Substitutions in a minibinder against a Sporosarcina MerR family transcriptional regulator

The surface covered by this binder was a mostly helical face of a MerR family transcriptional regulator from Sporosarcina. A long helical stretch, a loop and a further helical stretch presented leucines, valines and alanines, with polar and charged side chains among them. The binder was a 64-residue chain of two helices.

Target sequence: MGKDKLRIGELADIAGVSKRTIDYYTNLNLLKPSRSDTGYRLFELSDVEQLDKISHLKGKGFSLEEINEKLAFPDTSEQVLEKALLVKSNLQELLVLLKRAERENSSIKESITHDTLPVIQALLQLLV

Starting binder sequence: SVEEALLRVLQRILVLVKQIIPEYQKMAREDPGKAPFANDLIAKGKKIKRELQKGIAGMKRKLA

A model of the two together, with the target as the first chain:
Amino acid sequence: MGKDKLRIGELADIAGVSKRTIDYYTNLNLLKPSRSDTGYRLFELSDVEQLDKISHLKGKGFSLEEINEKLAFPDTSEQVLEKALLVKSNLQELLVLLKRAERENSSIKESITHDTLPVIQALLQLLV
Amino acid sequence: SVEEALLRVLQRILVLVKQIIPEYQKMAREDPGKAPFANDLIAKGKKIKRELQKGIAGMKRKLA
């Protein structure tokens, strides 16, 4: 008996969330259902635990992008995630300061942009 | 000055990147199934560290 397979309505009832929420998380790849022979989506009982984890992390203030990364690599420490967010915040500050330097019309501004552009490009490639 | 503020932000990012690399090295050692993922992030982190070190050195010379 395949009681470990759930249709979307059954998952919604058990997990206490709406079908719309389940659709949204599936589109974000936070849930990865299989397909039946007739093409409807099949979820597993473990998806109830996944939904509980998502709700818990949202309550801590994580974005869904951060949650997706954390759940894809569950042994990644909270400390590593916090440090990665600090890198992102510092990159945003760097970009603001470069815009200010641009307005000051100094020759050292062009040199500073040259020295920082490869750093910004490398960080953006990693953080995307 | 704006230049000094830029230098300080780059130095802060370098410190953070240096702290992250050992965490992924630990992951690679402790979980062989995650080693390819962790090794990819270590390589990217080391590239970022090198670019930061070069950018910081360049700025220090120009501010000297």

All structures and binding changes described here were predicted by computer, and none was measured. Each design was made from the current lead, the best variant up to that point, and compared with it.

1. Leucine in place of the binder's Lys62 was computed to be unfavorable. Near the end of helix 2, the lysine had rested against the target's Ile108 and Ser111 and formed a salt bridge with Asp115. With leucine, the binder could not be placed reliably, so there were no new contacts to interpret. The charge pair may have helped position this end of the starting design, which remained the current lead.

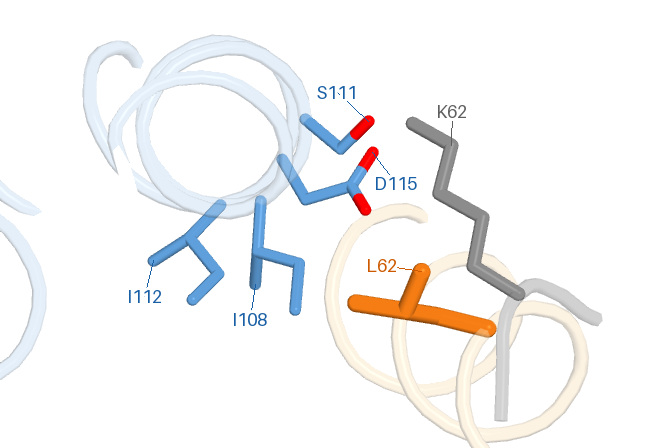
Leucine (orange) in place of Lys62 (gray), with target residues Ile108, Ser111, Ile112 and Asp115 in blue. These views use one predicted model apiece and draw its polar contacts as dashes; some don't hold up in repeat predictions, and the text doesn't count them.

2. Isoleucine in place of Leu6 was computed to be strongly favorable. In helix 1, the leucine had contacted the target's Leu97, Leu98 and Ile112. Isoleucine exchanged Leu98 for Leu94, and the binder's Val2 gained contact with Leu97. Since the two side chains are the same size, the benefit probably came from shape, with a branch nearer the backbone fitting this leucine-rich patch better. This design became the current lead.

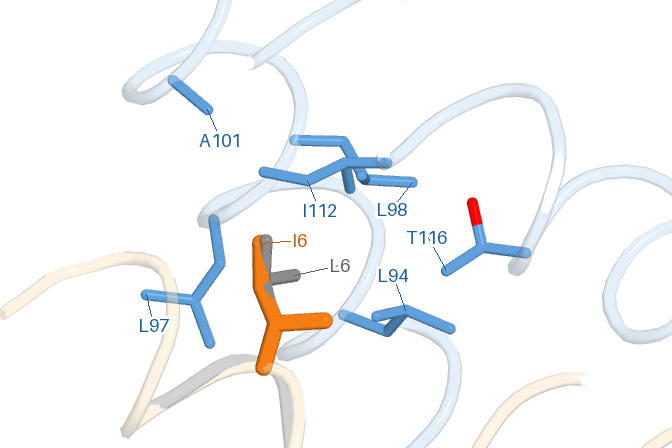
Isoleucine in place of Leu6, among target residues Leu94, Leu97, Leu98 and Ile112.

3. Valine in place of Ile20 came out as unfavorable in the prediction. Both side chains lay against the target's Lys83 from helix 1, but the binder's distant Met59 lost contact with target Ile112. Being a carbon shorter, valine may have covered the lysine's hydrocarbon stem less well. Ile20 was kept.

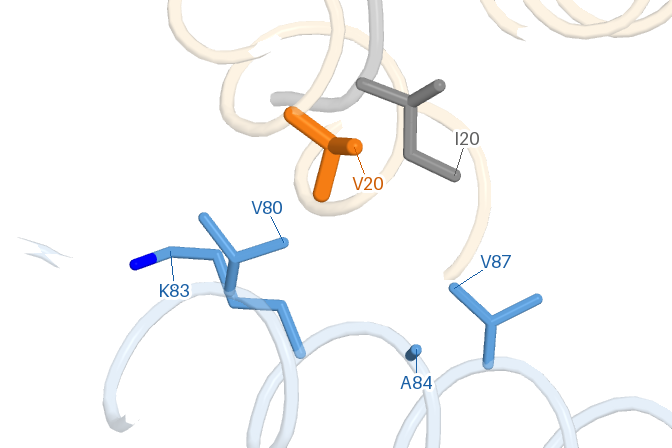
Valine in place of Ile20, near target residues Val80, Lys83, Ala84 and Val87.

4. With methionine in place of Val2, the computed effect was unfavorable. At the start of helix 1, either residue met the target's Leu97, Arg100 and Ala101, so the contacts did not explain the difference. A flexible side chain may have cost more to hold still while reaching nothing new. Valine stayed.

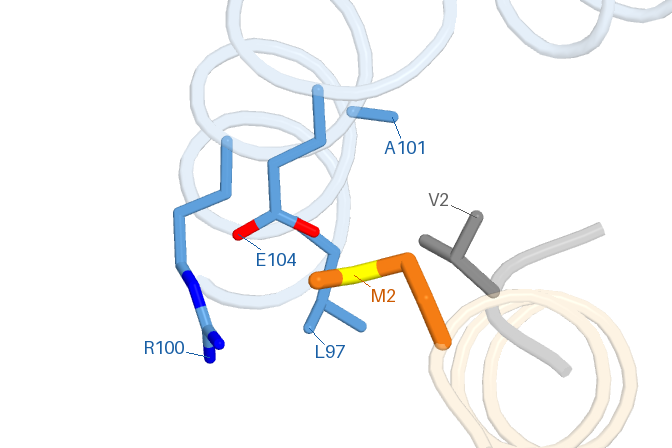
Methionine in place of Val2, beside target residues Leu97, Arg100 and Ala101.

5. Lysine in place of Glu23 was computed to be unfavorable. The glutamate, late in helix 1, had leaned on the target's Val80, whereas lysine hydrogen bonded to Gln79 and lay against both Gln79 and Lys83. The binder's Gln19 gained a hydrogen bond to Lys83, while its Ile6 lost target Ile112. Placing a positive charge beside Lys83 plausibly outweighed the new bonds, and the substitution was dropped.

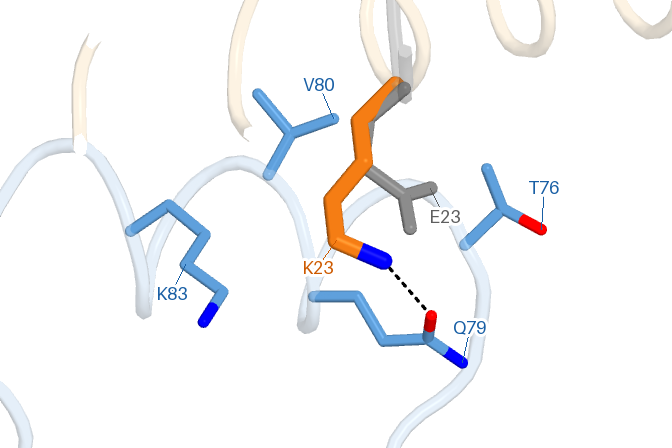
Lysine in place of Glu23, with target residues Gln79, Val80 and Lys83.

6. Alanine in place of Tyr24 was computed to be neutral. The tyrosine in helix 1 had covered the target's Val80, which alanine hardly reached. Binder Met27 took up contact with Val80, Glu23 shifted from there to target Lys83, and binder Lys34 hydrogen bonded to target Ser77, while Met59 left target Ile112. This rearrangement may have made up for the missing ring. The current lead was unchanged.

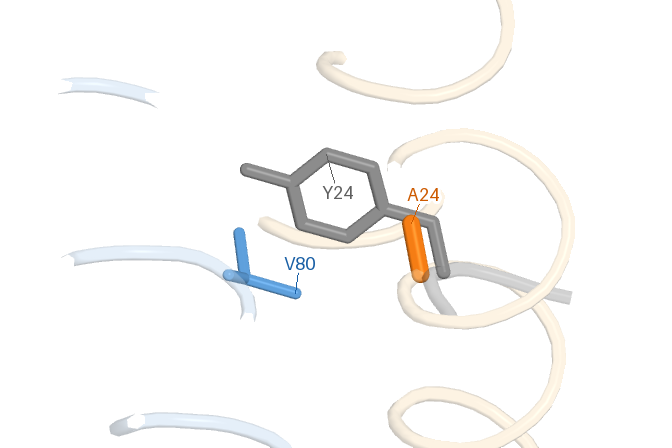
Alanine in place of Tyr24, next to target residue Val80.

7. Methionine in place of Arg12 was predicted to be strongly unfavorable. From helix 1, the arginine had made a hydrogen bond to the target's Asn90 and a salt bridge with Glu93. The methionine variant had no dependable bound arrangement. An uncharged, oily side chain probably suited this polar, acidic spot poorly, and arginine was retained.

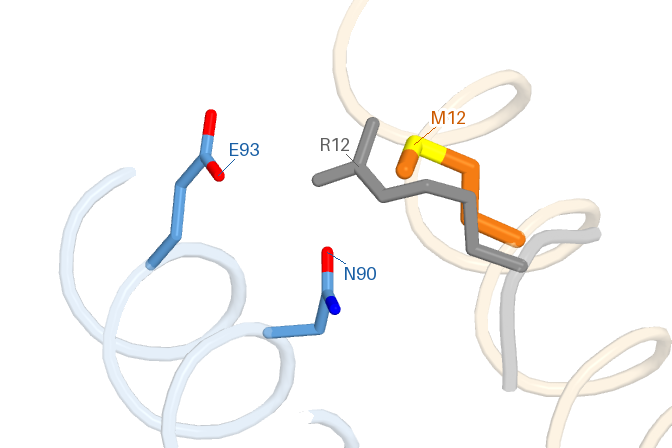
Methionine in place of Arg12, with target residues Asn90 and Glu93.

8. Tyrosine in place of Ala5, together with lysine in place of Gly58, was computed to be strongly unfavorable. Ala5 in helix 1 had sat against the target's Leu97, and Gly58 in helix 2 had only grazed Asp115. The variant's position on the target was uncertain. Both substitutions added bulk where there may have been little room, but their effects could not be separated, and neither was kept.

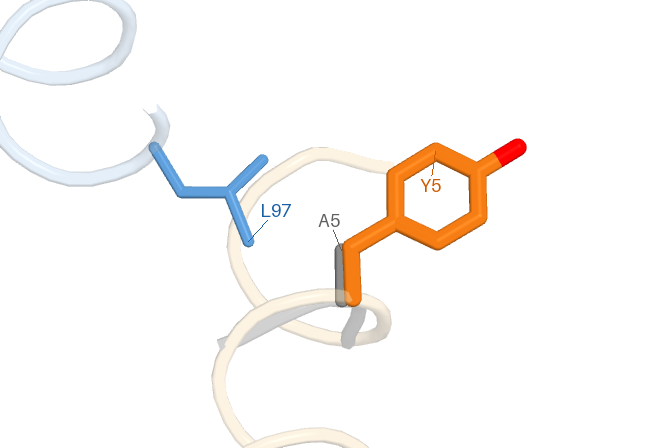
Tyrosine in place of Ala5, beside target residue Leu97.

9. Leucines in place of both Glu3 and Lys62 were computed to be favorable. In the current lead, Glu3 in helix 1 had touched the target's Ile108, and Lys62 only Ser111. The leucines kept those partners and each reached target Ile112, which the binder's Ile6 and Met59 gave up. Nonpolar side chains seemed to suit these isoleucines. Leu62 alone had been unfavorable in design 1, but there it removed a salt bridge and lacked both Leu3 and Ile6, so the credit here belonged to the pair. Both leucines entered the current lead.

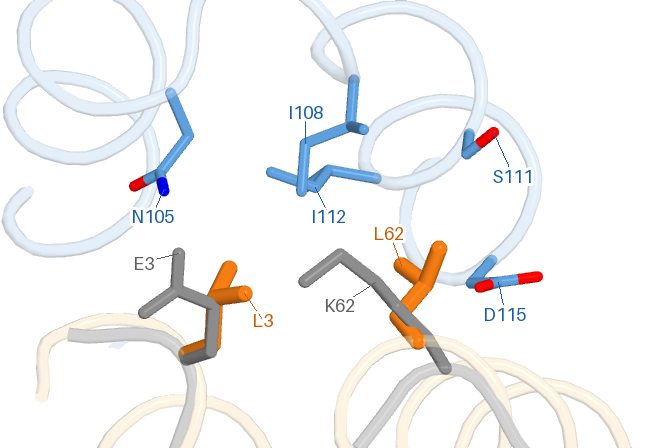
Leucines in place of Glu3 and Lys62, with the old binder laid onto the new pose, near target residues Ile108, Ser111 and Ile112.

10. Lysine in place of Leu41 made no appreciable computed difference. The leucine in helix 2 had only brushed the target's Leu126, while lysine formed a salt bridge with Glu69. The binder's Tyr24 also hydrogen bonded to Glu69, and its Met27 met target Thr76. Polar contacts often gain little over the interactions with water they replace, which may have applied here. Leu41 stayed.

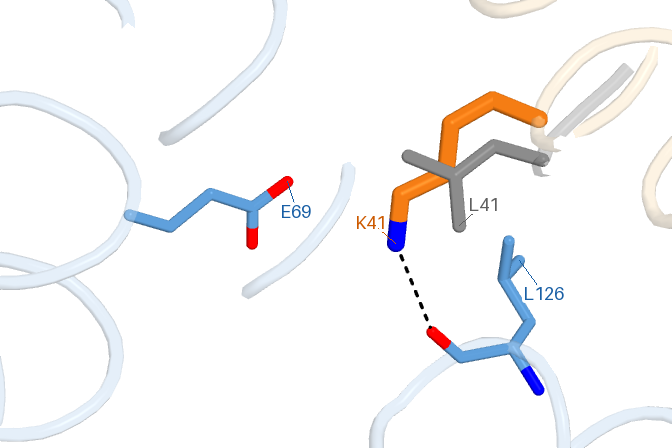
Lysine in place of Leu41, with target residues Glu69 and Leu126.

11. For valine in place of Ile13 combined with histidine in place of Leu62, the computed result was strongly unfavorable. In the middle of helix 1, valine kept the target's Asn90 but lost Leu123, and binder Leu10 lost target Leu94. Histidine traded contact with the target's Ser111 and Ile112 for a hydrogen bond to Asp115. Thinner nonpolar packing at either site could have been responsible, and both substitutions were discarded.

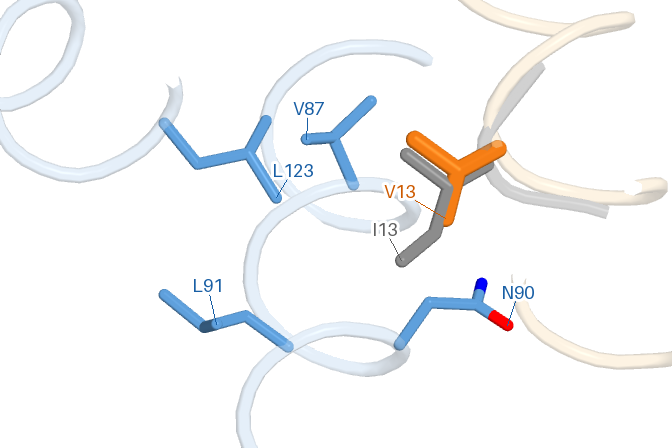
Valine in place of Ile13, among target residues Val87, Asn90, Leu91 and Leu123.

12. Alanine in place of Ile48 was computed to be favorable. The isoleucine in helix 2 had contacted the target's Ala122, Leu123 and Leu126, whereas alanine touched only Ala122. The contacts alone did not explain the gain, though a small side chain may have let the helices settle together with less crowding. Ala48 was carried into the current lead.

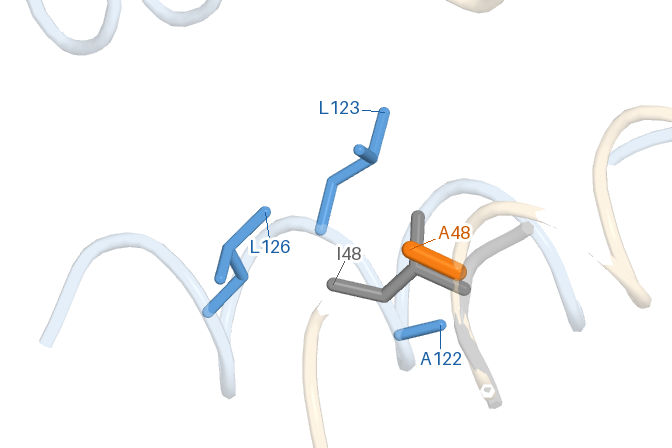
Alanine in place of Ile48, with target residues Ala122, Leu123 and Leu126.

13. Threonine in place of Ile13 was neutral in the prediction. It kept isoleucine's contact with the target's Leu123 and turned the contact with Asn90 into a hydrogen bond. Binder Leu10 gained target Val119, while Ile6 lost target Leu98. Having a partner for its hydroxyl may have offset threonine's smaller nonpolar surface. The current lead retained Ile13.

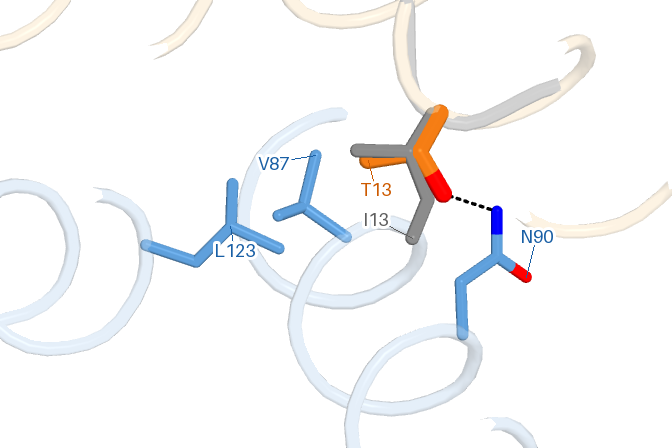
Threonine in place of Ile13, with the old binder overlaid on the new pose, near target residues Val87, Asn90 and Leu123.

14. Lysine in place of Arg12 was computed to be neutral. It lost the arginine's hydrogen bond and salt bridge, retaining only a marginal contact with the target's Asn90. Set beside the methionine result, this suggested that positive charge or polarity mattered more than those exact bonds. Arg12 remained.

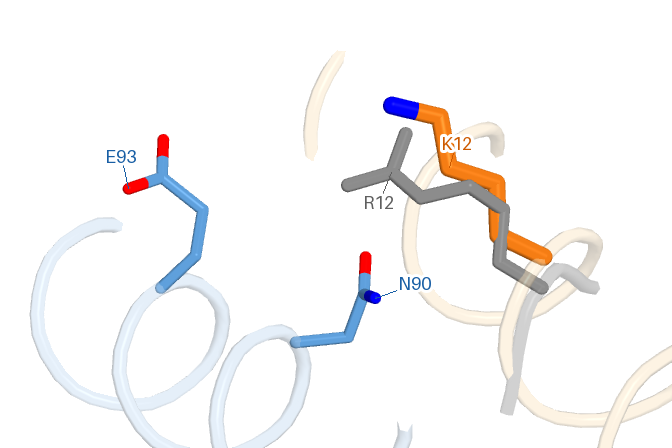
Lysine in place of Arg12, with target residues Asn90 and Glu93.

15. Asparagine in place of Glu30 left predicted binding essentially unchanged. Neither residue, at the end of helix 1, made a consistent contact with the target, which probably explained why removing the charge mattered little. The substitution was not adopted.

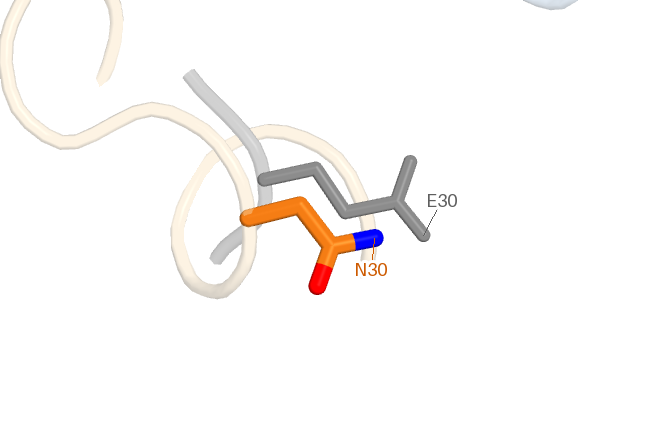
Asparagine in place of Glu30, with the old binder laid onto the new pose and no target residue close enough to draw.

16. With leucine in place of Ile13, the computed effect was neutral. Leucine preserved the contacts with the target's Asn90 and Leu123 and added Val87. Like threonine, it still reached Leu123, which may have mattered more than the precise shape. The current lead stood.

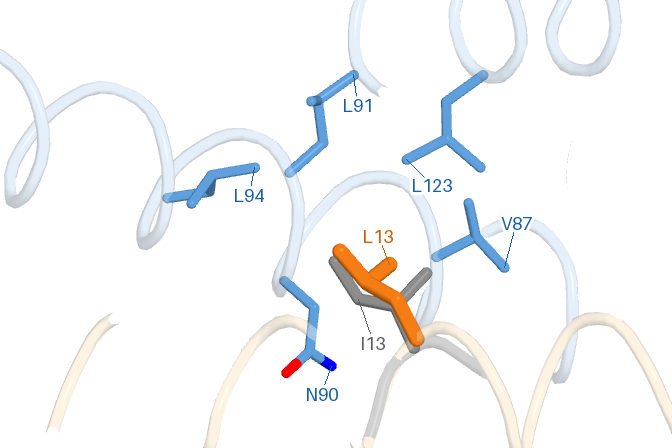
Leucine in place of Ile13, with the old binder overlaid on the new pose, among target residues Val87, Asn90 and Leu123.

17. Tryptophan in place of Lys47 was computed to be neither favorable nor unfavorable. The lysine in helix 2 had scarcely reached the target's Ala122, while tryptophan lay against Ala122 and Gln125. The ring perhaps stayed too exposed to contribute much, and Lys47 was kept.

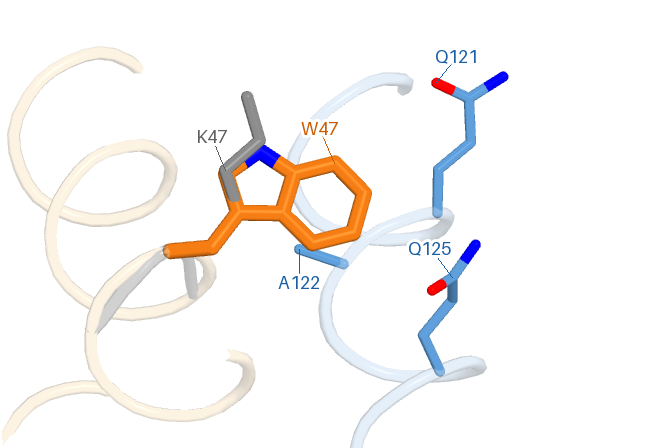
Tryptophan in place of Lys47, with the old binder laid onto the new pose, beside target residues Gln121, Ala122 and Gln125.

18. Asparagine in place of Gly55, along with tyrosine in place of Leu62, was predicted to be unfavorable. The glycine in helix 2 had only skimmed the target's Asp115, whereas asparagine hydrogen bonded to that residue's backbone and touched Val119. Tyrosine lost leucine's contacts with the target's Ser111 and Ile112 and just grazed Ile108. That loss, or crowding at position 55, may have outweighed the new bond. Neither was carried forward.

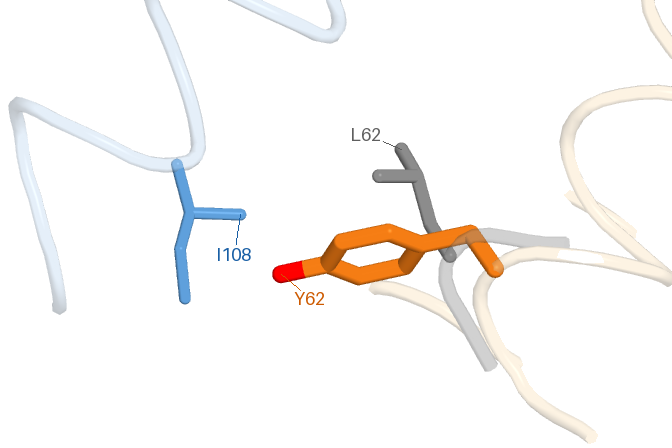
Tyrosine in place of Leu62, with the old binder overlaid on the new pose, near target residue Ile108.

19. Phenylalanine in place of Leu41 and glutamine in place of Ala48 were together computed to be unfavorable. Phenylalanine made fuller contact with the target's Leu126. Glutamine kept target Ala122, hydrogen bonded to its backbone and reached Leu123 and Leu126. Binder Leu10 gained target Val119, but Lys44 lost target Leu126. A penalty for bulk at position 48 would fit design 12, although phenylalanine could also have contributed. Both were left out.

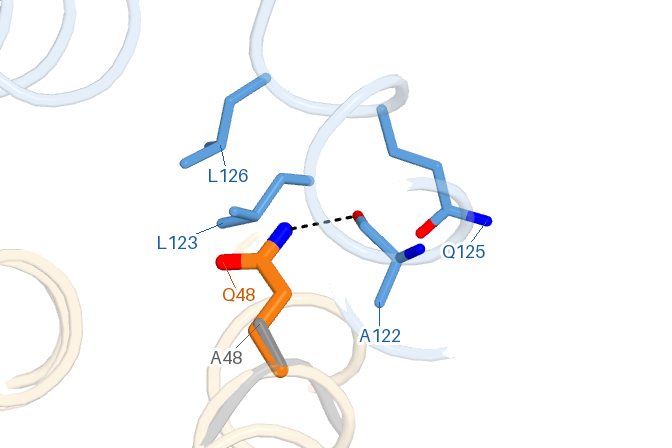
Glutamine in place of Ala48, with the old binder laid onto the new pose, near target residues Ala122, Leu123 and Leu126.

The best variant overall was design 12, carrying Leu3, Ile6, Ala48 and Leu62. It was computed to be far more favorable than the start, and its interface was predicted with confidence.

Its sequence was: SVLEAILRVLQRILVLVKQIIPEYQKMAREDPGKAPFANDLIAKGKKAKRELQKGIAGMKRLLA

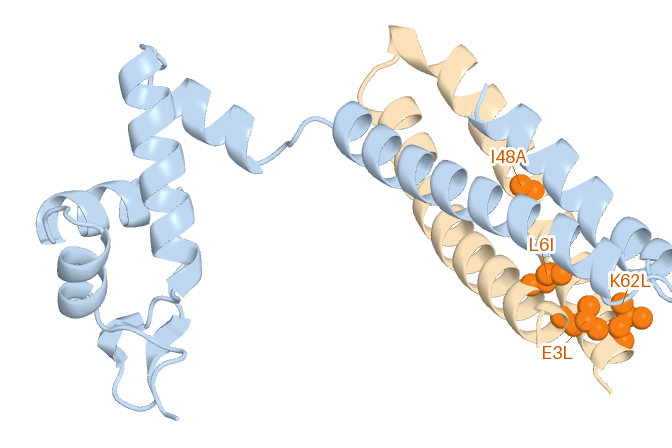
The whole final complex, with the target in pale blue, the binder in pale orange and the side chains that differ from the start as orange spheres.

On this target, the predictions favored a nonpolar face along binder helix 1. Val2, Ala5, Ile6, Val9 and Leu10 covered the patch around the target's Leu94 and Leu97, while Ile13, Leu16 and Ile20 continued toward its Lys83. Shape counted, with isoleucine preferred to leucine at position 6 and to valine at 20, and valine to methionine at 2. Position 13 accepted isoleucine, leucine or threonine, all of which reached target Leu123, and position 12 suited arginine or lysine near the target's Asn90 and Glu93. The predictions also favored a small residue at 48, opposite target Ala122, and paired leucines at 3 and 62 around target Ile112.

They disfavored methionine at 12 and lysine at 23 beside target Lys83. Added bulk at 5, 55 or 58 and rings at 62 also looked worth avoiding, though these appeared only in combinations. Positions 24, 30, 41 and 47 tolerated the single substitutions tried. Overall, the predictions favored well-fitted nonpolar side chains over extra hydrogen bonds or a larger area of contact.